# Substitutions in an antibody Fv against a GATA-type domain-containing protein

The target is a GATA-type domain-containing protein from Physalacriaceae.

Target sequence: MTEYPSLFTDSEMQKWGLECGIGWEGLIRQICDELKGKDVAFTQIKEIFGKLRIYVGKADRETRRYLEDMEKKSGKVCEKCGRTGDLAVSNGWLFATCEECAKERGREFRWLEDVQKEQSR

Starting Fv, with heavy (HC) and light (LC) chains each numbered sequentially: VH: QVQLVQSGAEVKKPGSSVKVSCKASGYTFPDSYISWVRQAPGQGLEYLGYIIPLVDSVNYNDKFKGRVTITADKSTSTAYMELSSLRSEDTAVYYCARREGSRSSMEEEVWGQGTMVTVSS VL: DVVMTQSPLSLPVTLGQPASISCRSSQSLLDSDGNTNLYWFQQRPGQSPRRLIYKVSNRDSGVPDRFSGSGSGTDFTLKISRVEAEDVGVYYCMQDFQFPQTFGQGTKLEIK

The two are predicted to dock like this:
Amino acid sequence: MTEYPSLFTDSEMQKWGLECGIGWEGLIRQICDELKGKDVAFTQIKEIFGKLRIYVGKADRETRRYLEDMEKKSGKVCEKCGRTGDLAVSNGWLFATCEECAKERGREFRWLEDVQKEQSR
Amino acid sequence: QVQLVQSGAEVKKPGSSVKVSCKASGYTFPDSYISWVRQAPGQGLEYLGYIIPLVDSVNYNDKFKGRVTITADKSTSTAYMELSSLRSEDTAVYYCARREGSRSSMEEEVWGQGTMVTVSS
Amino acid sequence: DVVMTQSPLSLPVTLGQPASISCRSSQSLLDSDGNTNLYWFQQRPGQSPRRLIYKVSNRDSGVPDRFSGSGSGTDFTLKISRVEAEDVGVYYCMQDFQFPQTFGQGTKLEIK
């Protein structure tokens, strides 16, 4: 937050901070570097169903498209450690995880892709 | 504002089926985790199952497995719960509840008004 | 299933006095992310349940600060510092650690 003051001027964004796992810090920094110097401010940054959801005030179409692409990419980045991952389901929750972090939880999980393949057959 | 409006009260005979609707408004329906809970008269709360409409992932409490079906229609922002082979002990108020799919945010949980299902023996 | 046990099941209280409700789980609700998946609900007479507290101690929006939650592991407490007439109803703890989610039996709070 302190490295990108113009992006983090919103009072609600300052109050709640980043509402996601630390493994996405690198991805968020990449987003901040791309948006640096643009007239854009985050209103909220959080995880929803294993992907980043990024809310901004006013922004042009190019910026919104960039954010959508980065939100999609976040589903392939482990929310816990930042390594390559995929979406998994456990106890009704979706999260982006690498296999190593998923196994460390010690709880049953299924890769979302596998669940969807079974339901479509 | 997210609202959940459920279908009206029903009186059913034993052995029949009931399908309760839960229409969501005021937010993005696929981002919702929709669960179903029932409460028999004068009794506590009992969880039936859930759906994640974004990915059509469902799970059912084993107590009701084989009798309960939970579905969603994204085009109408409506979730459905169907209970078959009704018995008198299925007489209850049936609630739908929605929460956002975020694990780390302070999401608001919203409940429908409830649907009374009476199974007369 | 995780069993949730509340005490007391009936709680008559004098207006303006504190109230305390206990909830015990049959296993730890602490997950690998450090969250404890314990929730408190209020159901006023004739109404749908309403979440008051999420993850042990966090008040939902619009919940008065006289409500507080505490606890860890398997033992949890909901406190009301000064009971008001609008607090009448049934209170439930719930776990969201392991499917299916399960509720305590409920504690009926009444004004003496």

Every structure and effect on binding described here comes from computation, not from experiment.

## HC D31P

In CDR-H1, HC D31 rests against target I48 and forms a salt bridge with target R53. The proline mutant shows poorer predicted binding, so the starting Fv remains the working design. The mutant cannot be placed reliably on the target, but proline lacks the charge for a salt bridge and may also distort the loop.

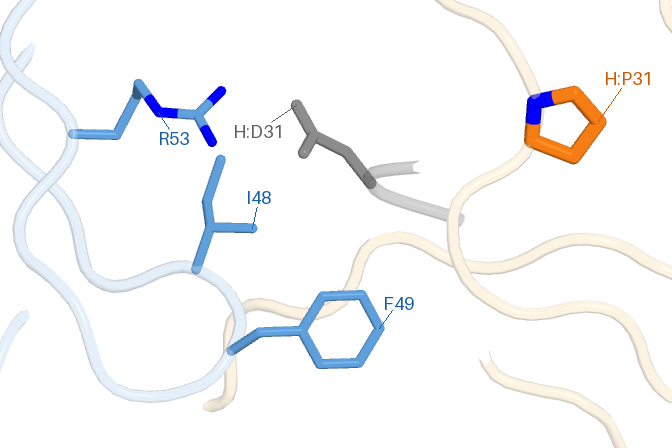
HC D31P, overlaid on the earlier pose near target I48, F49 and R53, with the old side chain gray, the new one orange and target residues blue. Dashes in these pictures mark polar contacts in a single prediction; the description keeps to bonds found in a majority of the models.

## LC Q98S

LC Q98, in CDR-L3, only grazes target N91. Modelled with the target, the serine mutant seems no different as a binder and is not kept. Serine makes the same marginal contact, suggesting that glutamine's length adds little, while LC D31 gains contact with target R107.

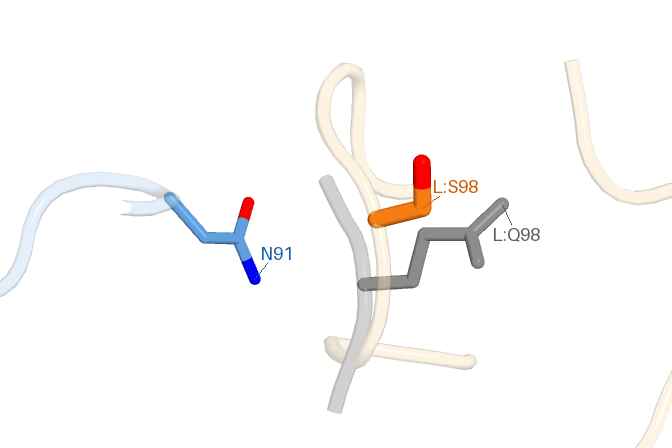
LC Q98S beside target N91.

## HC S104G

HC S104, in CDR-H3, hydrogen-bonds to the backbone of target E19. Relative to the working design, S104G is predicted to bind about the same, and serine stays. Glycine makes no steady contact, while the HC D56 backbone gains a hydrogen bond to target Q119. The lost bond may be minor or compensated.

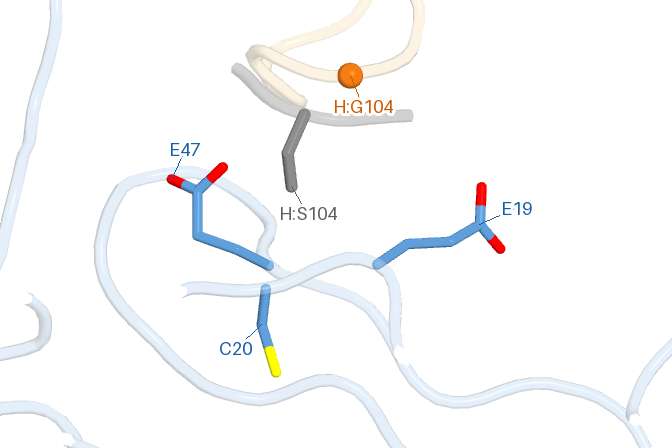
HC S104G with target E19, C20 and E47.

## HC P30T

HC P30, in CDR-H1, lies just within reach of target F49. The threonine mutant shows better predicted binding and becomes the working design. The contacts do not explain this: threonine is equally peripheral, and HC Y33 loses contact with target G92. Removing proline's backbone constraint may let the loop settle more favorably.

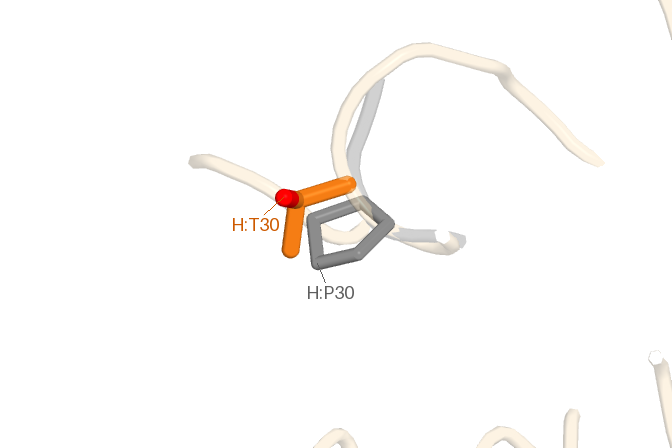
HC P30T, with no target residue near enough to draw.

## LC F97S

LC F97, in CDR-L3, leans on target R107, and its backbone hydrogen-bonds to target N91 and R107. In the modelled complex, the serine mutant seems to bind about as well and is set aside. Only the bond to N91 survives, suggesting that this residue's hold on R107 is dispensable.

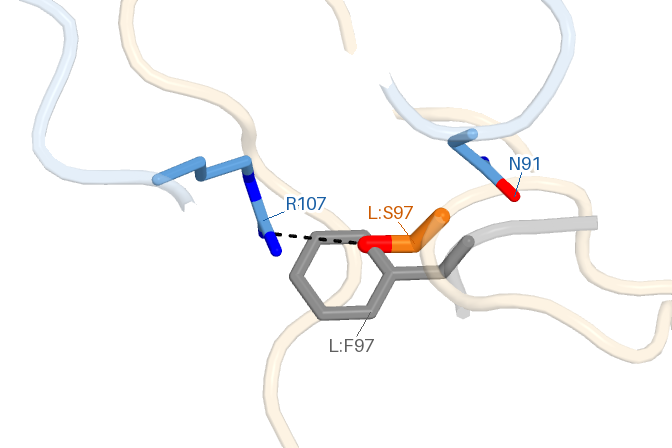
LC F97S with target N91 and R107.

## HC E100L

HC E100, in CDR-H3, forms a salt bridge with target K46. E100L is expected to bind much like the working design and is not adopted. Leucine merely brushes target K46 and I48, but new hydrogen bonds, from HC S102 to target E47 and HC S105 to target E19, may offset the lost charge pair.

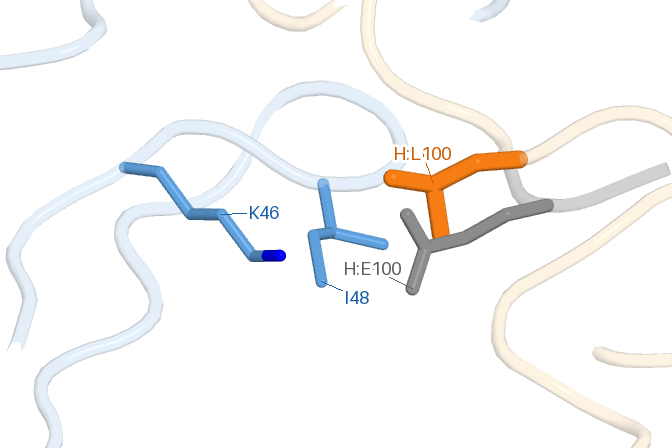
HC E100L near target K46 and I48.

## HC G101E and HC S102I

In CDR-H3, HC G101 shares a backbone-to-backbone hydrogen bond with target F49, and HC S102 bonds to the backbone of target E47. As modelled, the double mutant appears a far weaker binder and is dropped. Its position on the target is uncertain. Glutamate may crowd a close backbone approach, and isoleucine lacks serine's hydroxyl, but their effects cannot be separated.

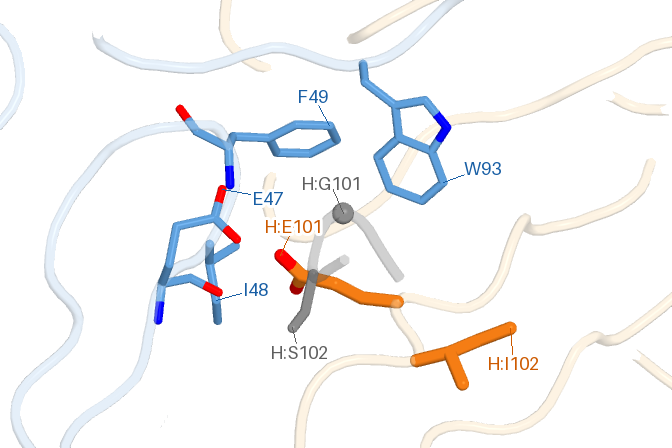
HC G101E and S102I, overlaid on the earlier pose near target E47, I48, F49 and W93.

## HC S57V

HC S57, in CDR-H2, makes only glancing contact with target L112, V115 and Q119. Relative to the working design, S57V is predicted to bind better and is carried forward. Valine settles against target V115, plausibly because its branched hydrocarbon suits this nonpolar helix surface better than a hydroxyl does. Elsewhere, HC Y33 regains target G92, and HC R103 gains contact with target F95.

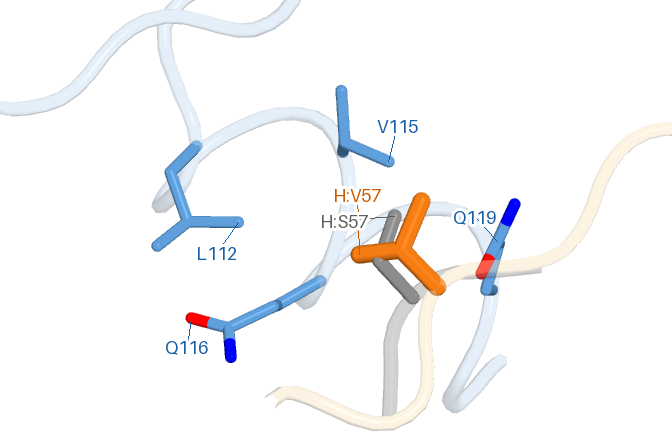
HC S57V with target L112, V115, Q116 and Q119.

## HC Y33M and HC E100D

HC Y33, in CDR-H1, lies against target G92, while HC E100 pairs with target K46. The double mutant shows better predicted binding, and both substitutions enter the working design.

Neither new residue makes much contact: methionine skims target F49 and G92, and aspartate skims target W93 without the salt bridge. However, HC Y50 now meets target N91, HC I52 meets target G92, and HC R99 bonds to the N91 backbone, while LC F97 and F99 lose their backbone bonds to N91. The benefit may come from this rearrangement, and neither substitution can be credited alone.

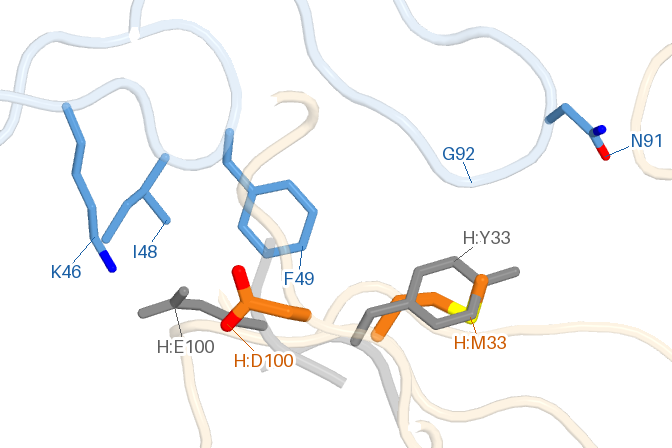
HC Y33M and E100D with target K46, I48, F49, N91 and G92.

## HC R99T and HC R103H

Both CDR-H3 arginines contact target W93. HC R99 also hydrogen-bonds to the target backbone at N91 and G92, and HC R103 forms salt bridges with target E47 and E79. Modelled in complex, the double mutant seems a much weaker binder and is discarded.

Threonine has no lasting contact. Histidine still touches W93 and hydrogen-bonds to E47, but both salt bridges disappear. Arginine's reach and charge probably matter, although either substitution could account for most of the loss.

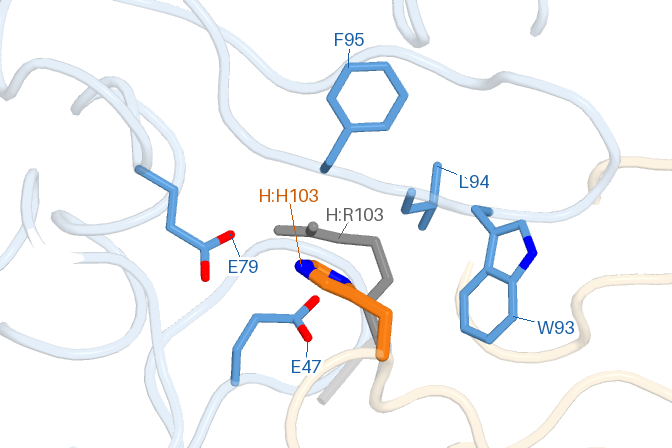
HC R103H with target E47, E79, W93, L94 and F95.

## LC D31Y

LC D31, in CDR-L1, now forms a salt bridge with target R107. Compared with the working design, D31Y is predicted to bind worse, so aspartate stays. Tyrosine lies against R107, and LC D33 takes over the salt bridge, but LC D96 loses its backbone bond to R107 and LC S32 loses target R105. The bulky ring may unsettle this polar network.

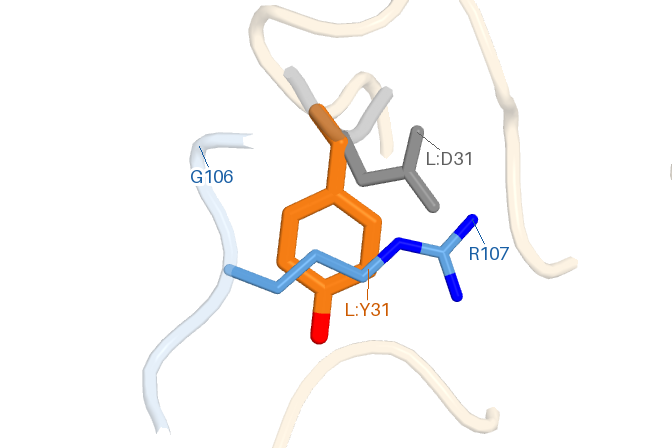
LC D31Y near target G106 and R107, with the old binder overlaid on the new pose.

## HC S104F

HC S104 touches target E19 and bonds to its backbone. The phenylalanine mutant shows essentially unchanged predicted binding and is not retained. Its ring reaches target E19, C20, G21, E47 and E79, but the hydrogen bond goes, as does the salt bridge between HC R103 and target E47. Extra contact on this acidic surface may only balance the lost polar interactions.

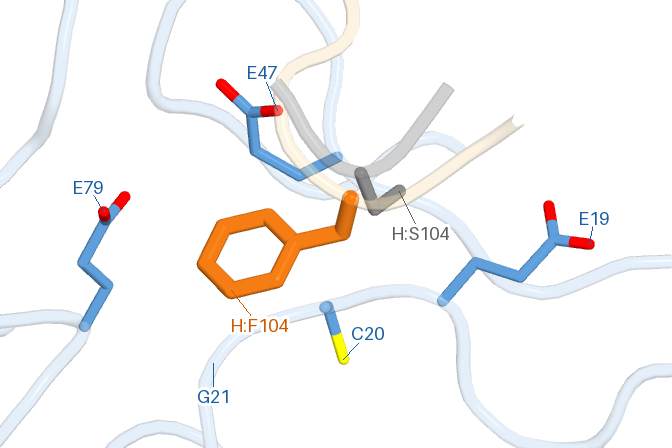
HC S104F with target E19, C20, G21, E47 and E79.

## HC V55W

HC V55, in CDR-H2, nestles against target L94 and L112. The modelled tryptophan mutant appears to bind far more weakly, and valine stays. Tryptophan keeps both contacts and adds target L87, yet HC L54 loses target F49, and HC R99 loses its bond to the target N91 backbone. The ring is probably too large, displacing other parts of the interface.

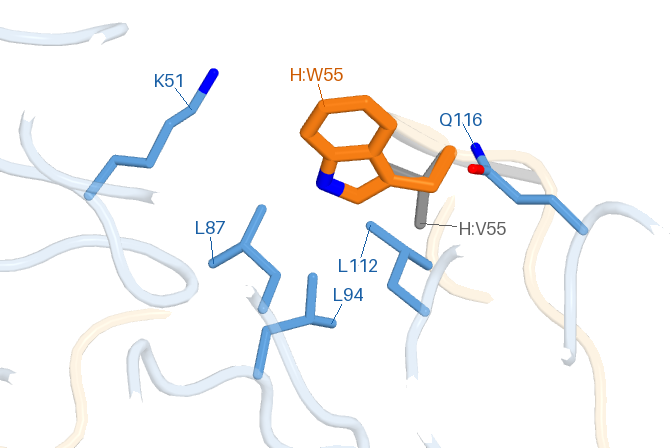
HC V55W with target K51, L87, L94, L112 and Q116.

## HC T30V and HC D31W

HC T30 lightly touches target F49, while HC D31 contacts target I48 and pairs with target R53. Relative to the working design, the double mutant is predicted to bind worse and is not kept. Valine remains peripheral, and tryptophan contacts I48 and R53 without a salt bridge. Lost charge would also fit the HC D31P result, though T30V may contribute.

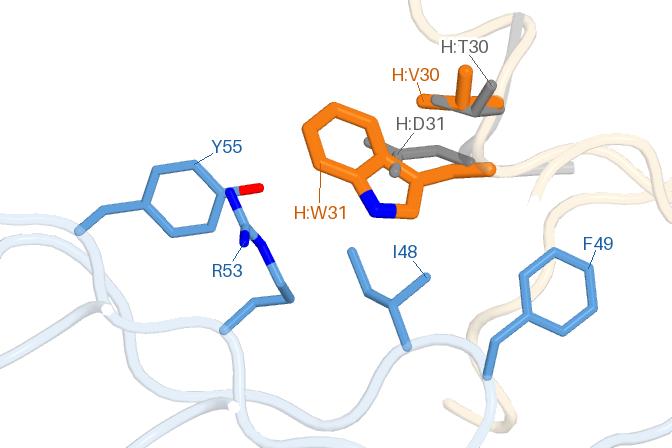
HC T30V and D31W with target I48, F49, R53 and Y55.

## What this target wants from a binder

The best design overall carries HC P30T, Y33M, S57V and E100D, and is predicted to bind far better than the starting Fv.

Final sequence: VH: QVQLVQSGAEVKKPGSSVKVSCKASGYTFTDSMISWVRQAPGQGLEYLGYIIPLVDVVNYNDKFKGRVTITADKSTSTAYMELSSLRSEDTAVYYCARRDGSRSSMEEEVWGQGTMVTVSS VL: DVVMTQSPLSLPVTLGQPASISCRSSQSLLDSDGNTNLYWFQQRPGQSPRRLIYKVSNRDSGVPDRFSGSGSGTDFTLKISRVEAEDVGVYYCMQDFQFPQTFGQGTKLEIK

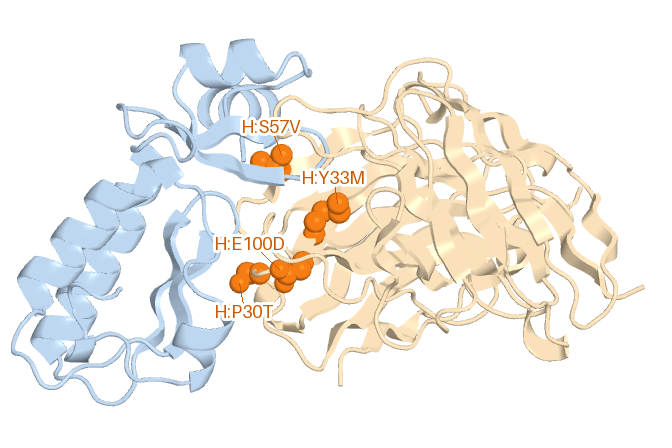
The final complex, with the target pale blue, the binder pale orange and the substituted side chains as orange spheres.

The predictions favor moderately sized nonpolar side chains in CDR-H2, where HC I52, L54, V55 and V57 cover target F49, L94, L112 and V115. They also favor complementary charges: aspartate at HC 31 for target R53, aspartate at LC 31 for target R107, and probably arginine at HC 103 for target E47 and E79.

Hydrogen bonds involving the backbone complete the modelled interface. HC Y50, HC R99 and LC D96 hold the target loop at N91 and G92, while the small HC G101 and S102 bond to target F49 and E47. Threonine is preferred to proline at HC 30, and HC M33 and D100 are favored as a pair. The single substitutions tried at LC 97, LC 98, HC 100 and HC 104 make little predicted difference.

The predictions argue against tryptophan at HC 55, removing either chain's D31, enlarging HC G101 and S102 together, or replacing HC R99 and R103 together. Added bulk is not favored where it displaces interactions already in place.